The starting design was a 90-residue minibinder that sat against a bacterial BrnT family toxin, pairing one of its strands with a target strand and laying a helix across the neighboring surface. All structures and binding changes described here are a computational model's predictions, not experimental observations.

Target sequence: MTFTWDTWKNRKNIRKHGISFQEAALVFEDRCLWNRYDPSHSINEDRYIVVGNARGRILYVVFTEPDQVPSDTIRIISARRANKREKEDYYGNGTVYPGNPS

Starting binder sequence: MEISYRVYPASGGLLRITIILRDERGETVAFNIIAEPEEARTVISLLEGDSPEARELRREFAKVAKMIDSPDIPFLLFRALQKVLKKLRR

This is the structural model for those sequences.
């Protein structure tokens, strides 16, 4: 799996969120990650979200798949800490079903 | 290879689908997606059906599942699913 990003966006993301795209890339090896297609931001390219663990923090990472490169290439667009609801979806603690004690 | 899935409510009116692949040795790998209800219905149709796209999905899943013990298998399964869904969205 190969990662790419705009270096200017990586620097902005560090300033705003304290998270580098190098750190964000770690979520893609989390066996417990969840993924989502983001149709509201998929205009000229398909845009996706992954939520996963990076060094003990649950991150929310926005990415795309460039059309003209190998299918294992990931372009990271932004990364932040997951909010409470996104963490609940990650751990399966939401309103999944009655009787789920976690 | 057998495929099963479970559907759960997720935040914001979305659905979480846990997709589970099992080989003939009983070894499993799973991955999670979160989707809007319309996309979730399309995913379920692919998992249950026998359309050309459903068969393509099973072939793509089988290729990824051969990479046993790779930590990125769940993400690669997601990409395989999106490859097929992309055709249906276009």
């Amino acid at each position: 799996m190969t990662f790419t990003w705009d270096t200017w966006k990586n620097r902005k993301n560090i300033r705003k969120h304290g998270i580098s795209f190098q750190e964000a890339a770690l979520v893609f090896e989390d066996r417990c990650l969840w993924n989502r297609y983001d149709p509201s931001h998929s205009i000229n390219e398909d845009r996706y979200i992954v939520v996963g663990n990076a060094r003990g923090r649950i991150l929310y990472v926005v990415f795309t798949e460039p059309d003209q490169v190998p299918s294992d290439t990931i372009r990271i667009i932004s990364a932040r800490r997951a909010n409470k609801r996104e963490k609940e979806d990650y751990y399966g603690n939401g309103t999944v079903y009655p009787g789920n004690p976690s | 290879m057998e495929i099963s899935y479970r559907v759960y409510p997720a935040s914001g009116g979305l659905l979480r689908i846990t997709i589970i692949l099992r080989d003939e040795r009983g070894e499993t790998v799973a991955f999670n997606i979160i989707a809007e209800p319309e996309e979730a219905r399309t995913v379920i149709s692919l998992l249950e059906g026998d359309s050309p796209e459903a068969r393509e999905l099973r072939r793509e899943f089988a290729k990824v599942a051969k990479m046993i013990d790779s930590p990125d298998i769940p993400f690669l399964l997601f990409r395989a699913l999106q490859k097929v869904l992309k055709k249906l969205r276009r």

On the binder's third strand, Asn32 and Ile34 made backbone hydrogen bonds with target Asn35 and rested against target Trp34. On its third helix, Phe75 met a hydrophobic patch of target Met1, Phe28, Phe63 and Ile74, while Phe78 lay against target Asn35 and Tyr48. Further along that helix, Arg79 formed a salt bridge with target Glu65, and Lys86 with target Asp46 and Asp67. This design was the first baseline, and each mutant was built on the baseline of the moment, replacing it only if favored.

Changing binder serine 70 to glycine made no real difference to the calculation. This loop serine had only grazed target Arg31, so there was apparently little to lose when glycine made no lasting contact.

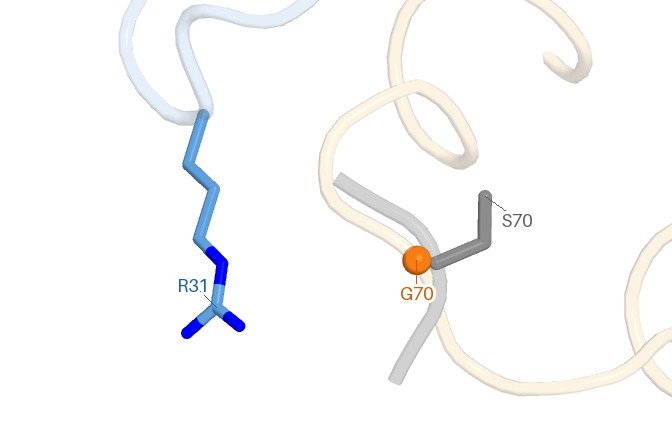
Serine 70 to glycine near target Arg31, with the old side chain in gray, the new one in orange and target residues in blue. Only one of the repeated predictions is pictured each time, with dashes for its possible hydrogen bonds; the text goes by what most predictions agree on, which may be fewer bonds.

A mutant combining tyrosine 8 to histidine with isoleucine 34 to phenylalanine was disfavored. His8 lost a faint contact with target Val96. Phe34 kept the strand pairing and the packing on target Trp34 and Asp89, and both it and binder Phe78 gained contact with target Arg36. These contacts do not explain the setback.

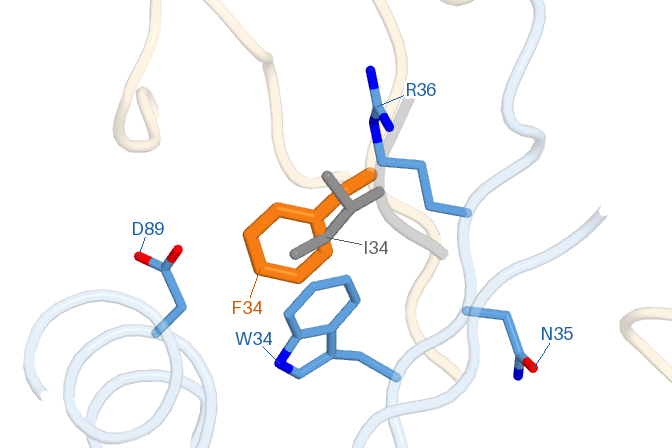
Isoleucine 34 to phenylalanine, with target Trp34, Asn35, Arg36 and Asp89.

The calculation strongly disfavored glutamate 39 to tryptophan together with proline 74 to glutamate. Glu39 had brushed target Tyr37, and Pro74 had rested on target Arg31. The mutant could not be placed reliably on the target, leaving no new contacts to interpret.

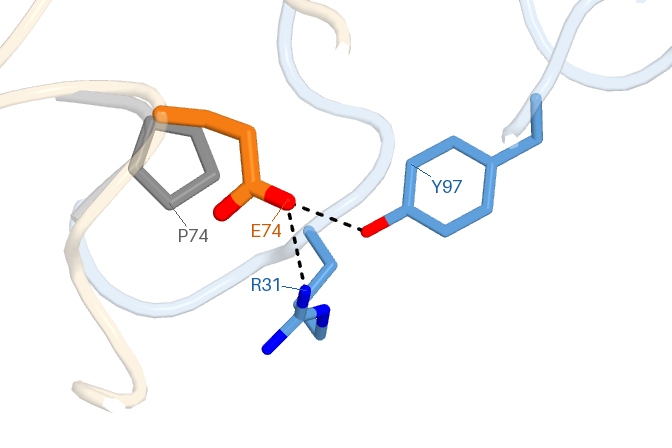
Proline 74 to glutamate, with target Arg31 and Tyr97.

Aspartate 69 to glutamate, aspartate 72 to glutamate and lysine 86 to leucine were strongly disfavored as a set. Position 69 lost its backbone hydrogen bond to target Arg31, Glu72 brought a negative charge close to target Glu29, and Leu86 gave up the salt bridges to target Asp46 and Asp67. Repulsion and lost charge pairing are both plausible causes.

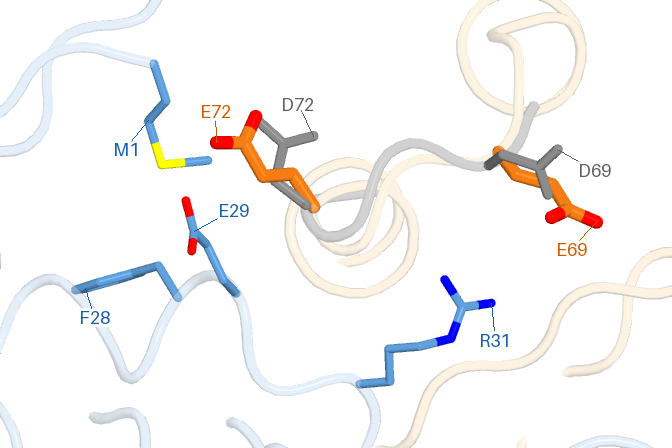
Aspartates 72 and 69 to glutamate, with target Met1, Phe28, Glu29 and Arg31.

Leucine 14 to tyrosine came out about even with the baseline. The tyrosine, on the second strand, kept leucine's packing on target Arg36 and added a hydrogen bond to it, but binder Glu36 lost its salt bridge to that arginine. One polar interaction may simply have replaced another.

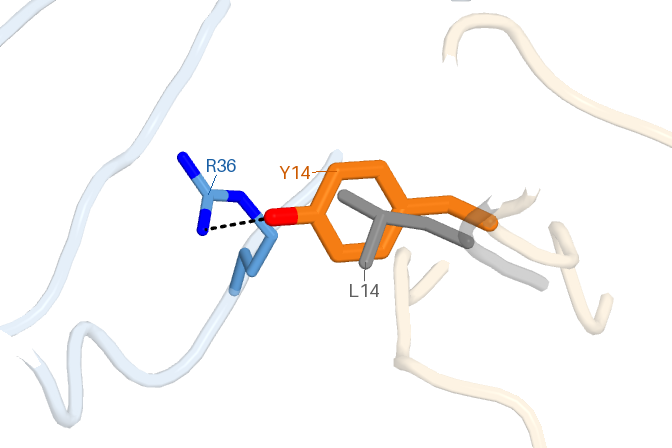
Leucine 14 to tyrosine beside target Arg36.

Glutamate 36 to aspartate with aspartate 72 to glycine was favored by the calculation and became the baseline. Both loop positions actually lost contact: Asp36 no longer reached target Arg36, and Gly72 only skimmed target Met1 and Phe28, where aspartate had packed against the methionine. Removing an acid near target Glu29 may have helped, though neither substitution was tested alone.

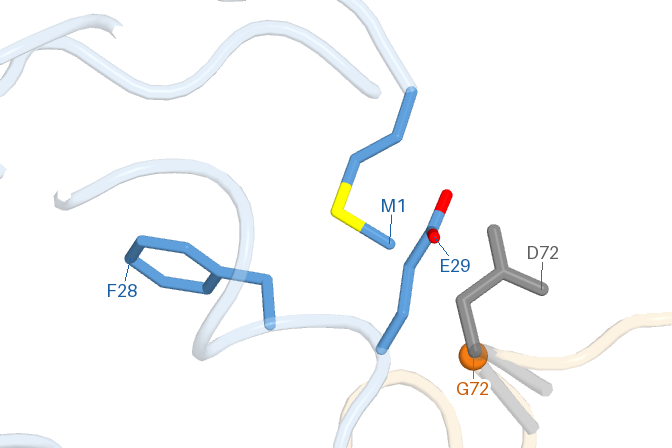
Aspartate 72 to glycine, with target Met1, Phe28 and Glu29.

The next mutant carried arginine 16 to histidine, serine 70 to glutamate and glycine 72 to phenylalanine, and the calculation favored it, so all three were kept. Phe72 spread across target Met1, Phe3, Phe28 and Glu29, and binder Leu76 joined it on the methionine. His16 exchanged packing on target Gly92 for a hydrogen bond to the backbone of target Asp89, while Glu70 made no stable contact. Covering the hydrophobic patch with an aromatic ring is an attractive explanation, but its share cannot be separated from the others.

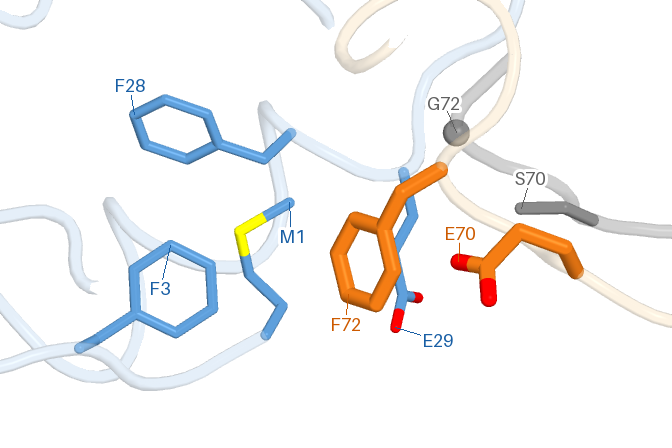
Glycine 72 to phenylalanine and serine 70 to glutamate, with target Met1, Phe3, Phe28 and Glu29.

Combining isoleucine 34 to leucine, phenylalanine 78 to glutamate and glutamine 82 to valine was heavily disfavored. Leu34 lost target Arg36 and Glu78 lost target Tyr48, although Val82 still touched that tyrosine. The binder shifted, and its Asn32 lost hydrogen bonds to the target backbone. Putting a charge at a packing position may have unsettled the adjacent strand pairing.

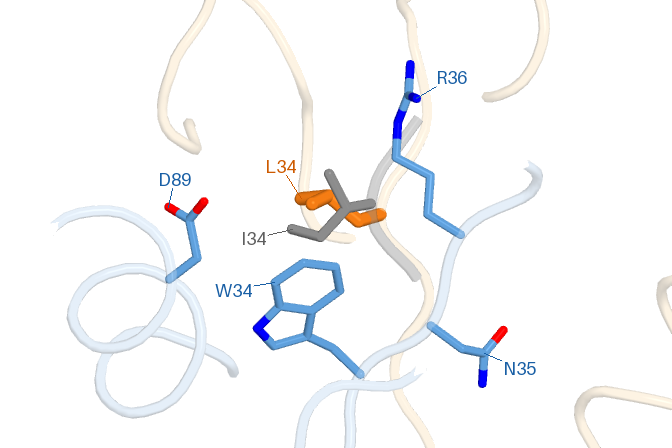
Isoleucine 34 to leucine, with target Trp34, Asn35, Arg36 and Asp89.

Asparagine 32 to leucine, glutamate 48 to leucine and phenylalanine 72 to tyrosine were together disfavored by a wide margin. Tyr72 kept the ring's contacts and added a hydrogen bond to target Glu29, and position 48 stayed off the interface. However, the binder moved: positions 32 and 34 lost their pairing with target Asn35, and binder Phe31 paired with target Arg31 instead. That suggests the loss of Asn32, whose side chain could hydrogen bond to the backbone of target Leu33 as leucine's cannot.

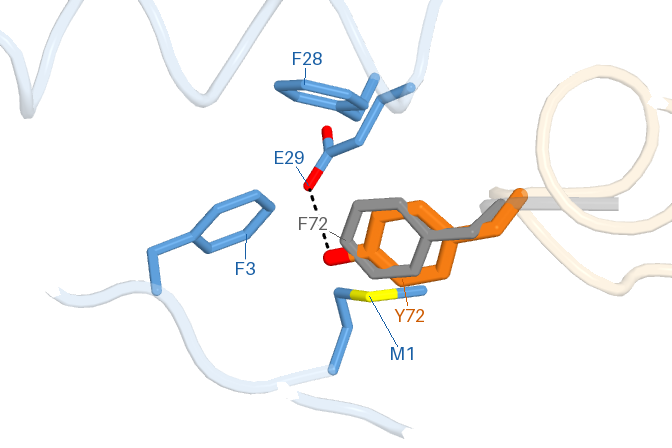
Phenylalanine 72 to tyrosine, with target Met1, Phe3, Phe28 and Glu29.

On its own, glutamate 39 to tryptophan was disfavored. This first-helix position went from brushing target Tyr37 to lying against target Pro39, but binder Ile34 lost target Arg36 and binder Phe78 lost target Tyr48. A peripheral gain seemed to come at the expense of more central packing.

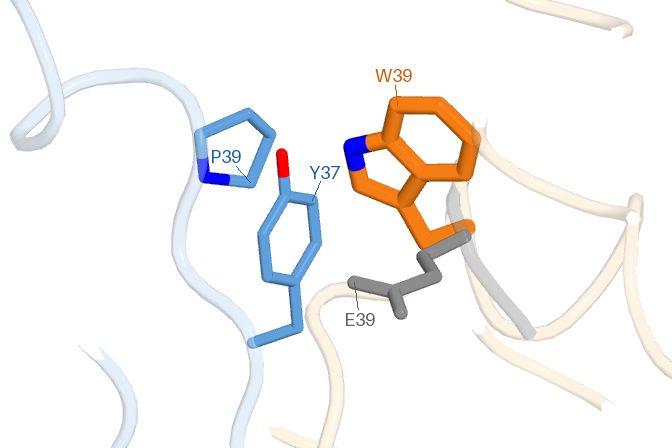
Glutamate 39 to tryptophan, with target Tyr37 and Pro39.

The calculation sharply disfavored a mutant with histidine 16 to leucine, phenylalanine 78 to proline and arginine 79 to alanine. In a shifted pose, Leu16 touched target Asn93 instead of bonding to target Asp89, Pro78 lost target Tyr48, and Ala79 lost the salt bridge to target Glu65. Proline within a helix also removes a backbone hydrogen bond, which may have compounded the damage.

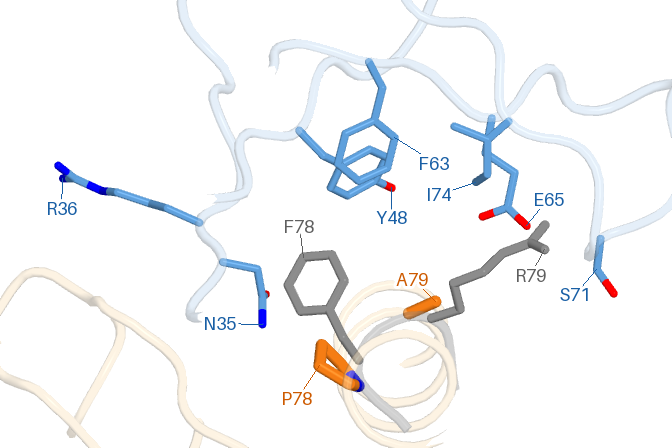
Arginine 79 to alanine and phenylalanine 78 to proline, with target residues including Asn35, Tyr48 and Glu65.

Phenylalanine 78 to methionine plus lysine 86 to arginine was disfavored. Met78 kept target Asn35 and traded target Tyr48 for Leu33, while Arg86 bridged to target Asp46 but no longer to Asp67. The binder also shifted, its Gln82 gaining a hydrogen bond to target Asn35 and its Arg79 leaving target Ile74. Either substitution could have been responsible.

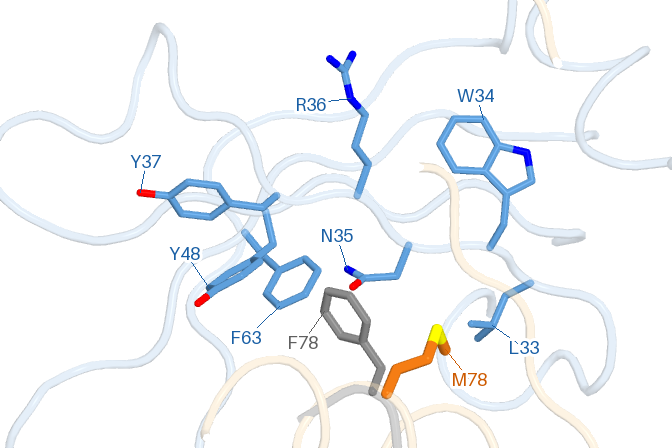
Phenylalanine 78 to methionine, with target residues including Leu33, Asn35 and Tyr48.

With tyrosine 5 to leucine and isoleucine 34 to threonine, the prediction was essentially unchanged and the baseline stayed. Position 5 was away from the interface either way. Thr34 lost target Trp34, which binder His16 picked up, but kept the strand pairing and its contact with target Arg36. Threonine is beta-branched like isoleucine, which probably suited the strand.

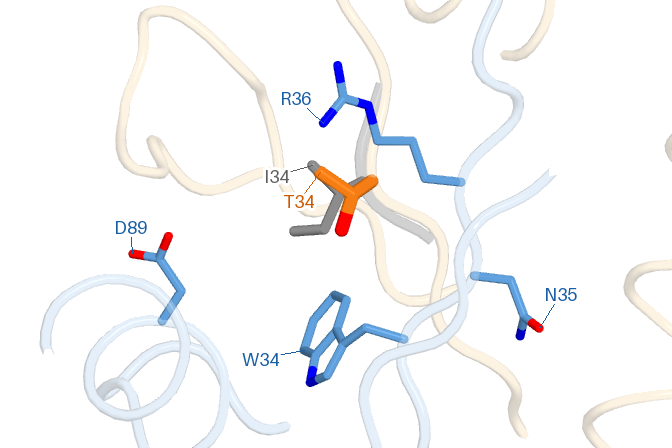
Isoleucine 34 to threonine, with target Trp34, Asn35, Arg36 and Asp89.

Tyrosine 8 to histidine, isoleucine 44 to methionine and arginine 79 to histidine gave a mutant that the calculation disfavored. Position 8 lost only glancing contacts, and position 44 had no steady ones. His79 still hydrogen bonded to target Glu65, but lacked the salt bridge and the packing on target Ile74. A shorter, mostly neutral side chain was likely a poorer partner there, though His8 had also appeared in an earlier disfavored mutant.

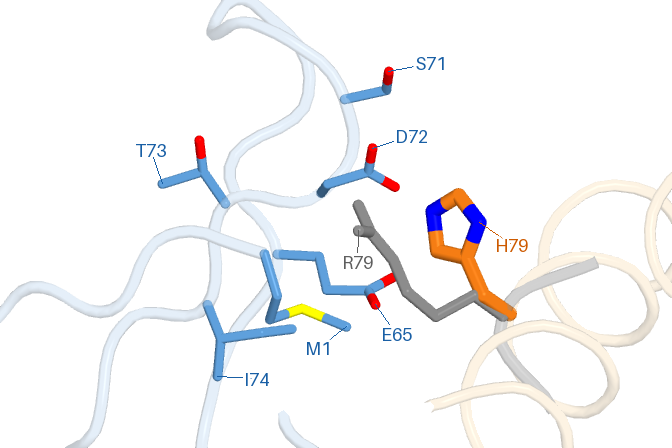
Arginine 79 to histidine, with target residues including Glu65, Ser71 and Ile74.

The calculation was indifferent to leucine 14 to proline, so it was not kept. Proline leaned on target Arg36 as leucine and tyrosine had, suggesting a tolerant position.

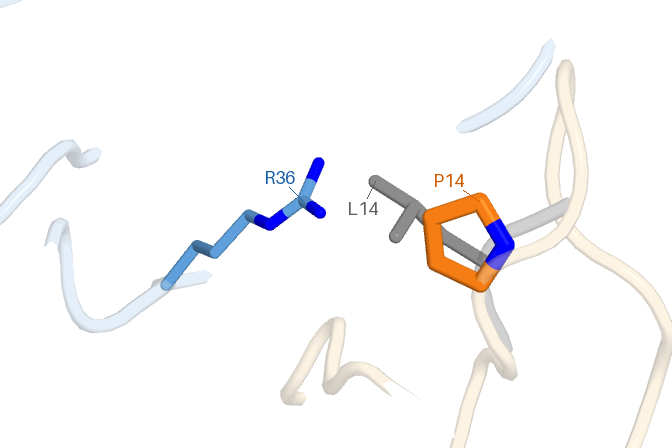
Leucine 14 to proline beside target Arg36.

Phenylalanine 78 to isoleucine was favored and entered the baseline. Ile78 packed against target Leu33 and Asn35 rather than Asn35 and Tyr48. Nearby, binder Phe75 gained target Leu33 and binder Gln82 hydrogen bonded to target Asn35, so the smaller side chain may have let the helix settle more snugly. Met78 had made similar contacts in a disfavored mutant, so either isoleucine's shape mattered or the accompanying Arg86 had masked a benefit.

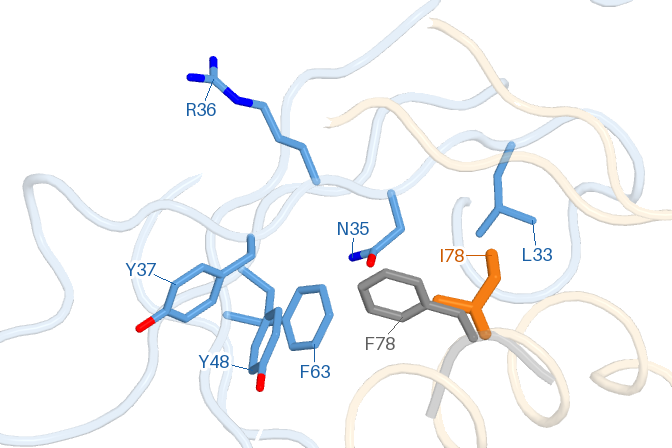
Phenylalanine 78 to isoleucine, with target residues including Leu33, Asn35 and Tyr48.

Taken together, phenylalanine 75 to methionine, arginine 79 to glutamine and lysine 86 to glutamate were strongly disfavored, and no trustworthy pose emerged. The old side chains had covered the hydrophobic patch and paired with target Glu65, Asp46 and Asp67. Removing a ring and both positive charges, while adding an acid opposite acids, probably left the helix poorly matched.

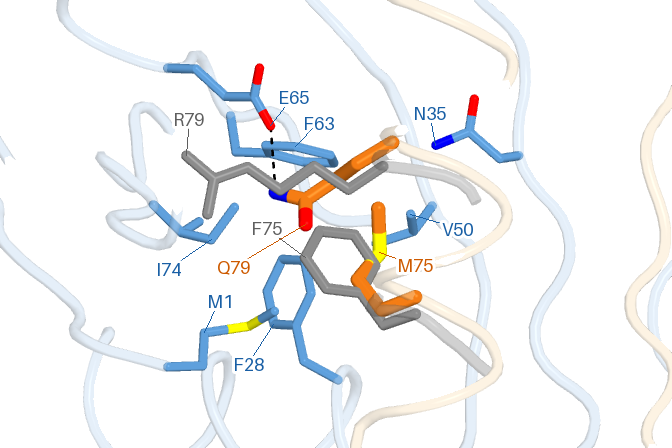
Phenylalanine 75 to methionine and arginine 79 to glutamine, with target residues including Phe28, Phe63 and Glu65.

The calculation disfavored alanine 30 to lysine combined with asparagine 32 to lysine and arginine 79 to phenylalanine. Position 30 still only grazed target Arg31. Lys32 preserved the strand pairing and bonded to the backbones of target Cys32 and Tyr90 instead of Leu33. Phe79 lay against target Tyr48, Phe63 and Glu65, but that packing may not have repaid the lost salt bridge.

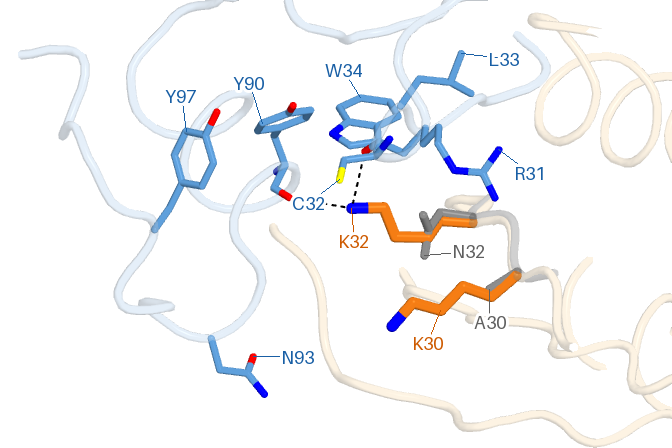
Asparagine 32 and alanine 30 to lysine, with target residues including Arg31, Cys32, Trp34 and Tyr90.

The best design, strongly favored over the start by the calculation, carried arginine 16 to histidine, glutamate 36 to aspartate, serine 70 to glutamate, aspartate 72 to phenylalanine (by way of glycine) and phenylalanine 78 to isoleucine. Its interface was predicted with confidence.

Final binder sequence: MEISYRVYPASGGLLHITIILRDERGETVAFNIIADPEEARTVISLLEGDSPEARELRREFAKVAKMIDEPFIPFLLIRALQKVLKKLRR

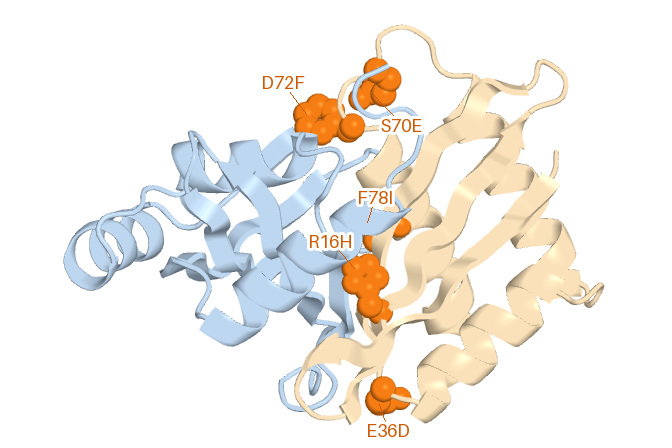
The final complex, with the target in pale blue, the binder in pale orange and side chains that differ from the start as orange spheres.

Against this target, the predictions favored a binder whose positions 32 and 34 stayed paired with the backbone of target Asn35, with asparagine at 32 and a beta-branched residue at 34. They favored phenylalanines at binder positions 72 and 75 over the hydrophobic patch around target Met1 and Phe28, and a compact isoleucine at 78, the only improvement isolated by a single substitution. They also favored keeping binder Arg79 opposite target Glu65 and binder Lys86 opposite target Asp46 and Asp67. Every mutant that altered either was disfavored, although each carried other substitutions too.

Binder positions 14 and 70 appeared tolerant. The predictions argued against tryptophan at 39 and, less directly, against an acid at 72, 74, 78 or 86, proline at 78, and changes that pulled the paired strands out of alignment.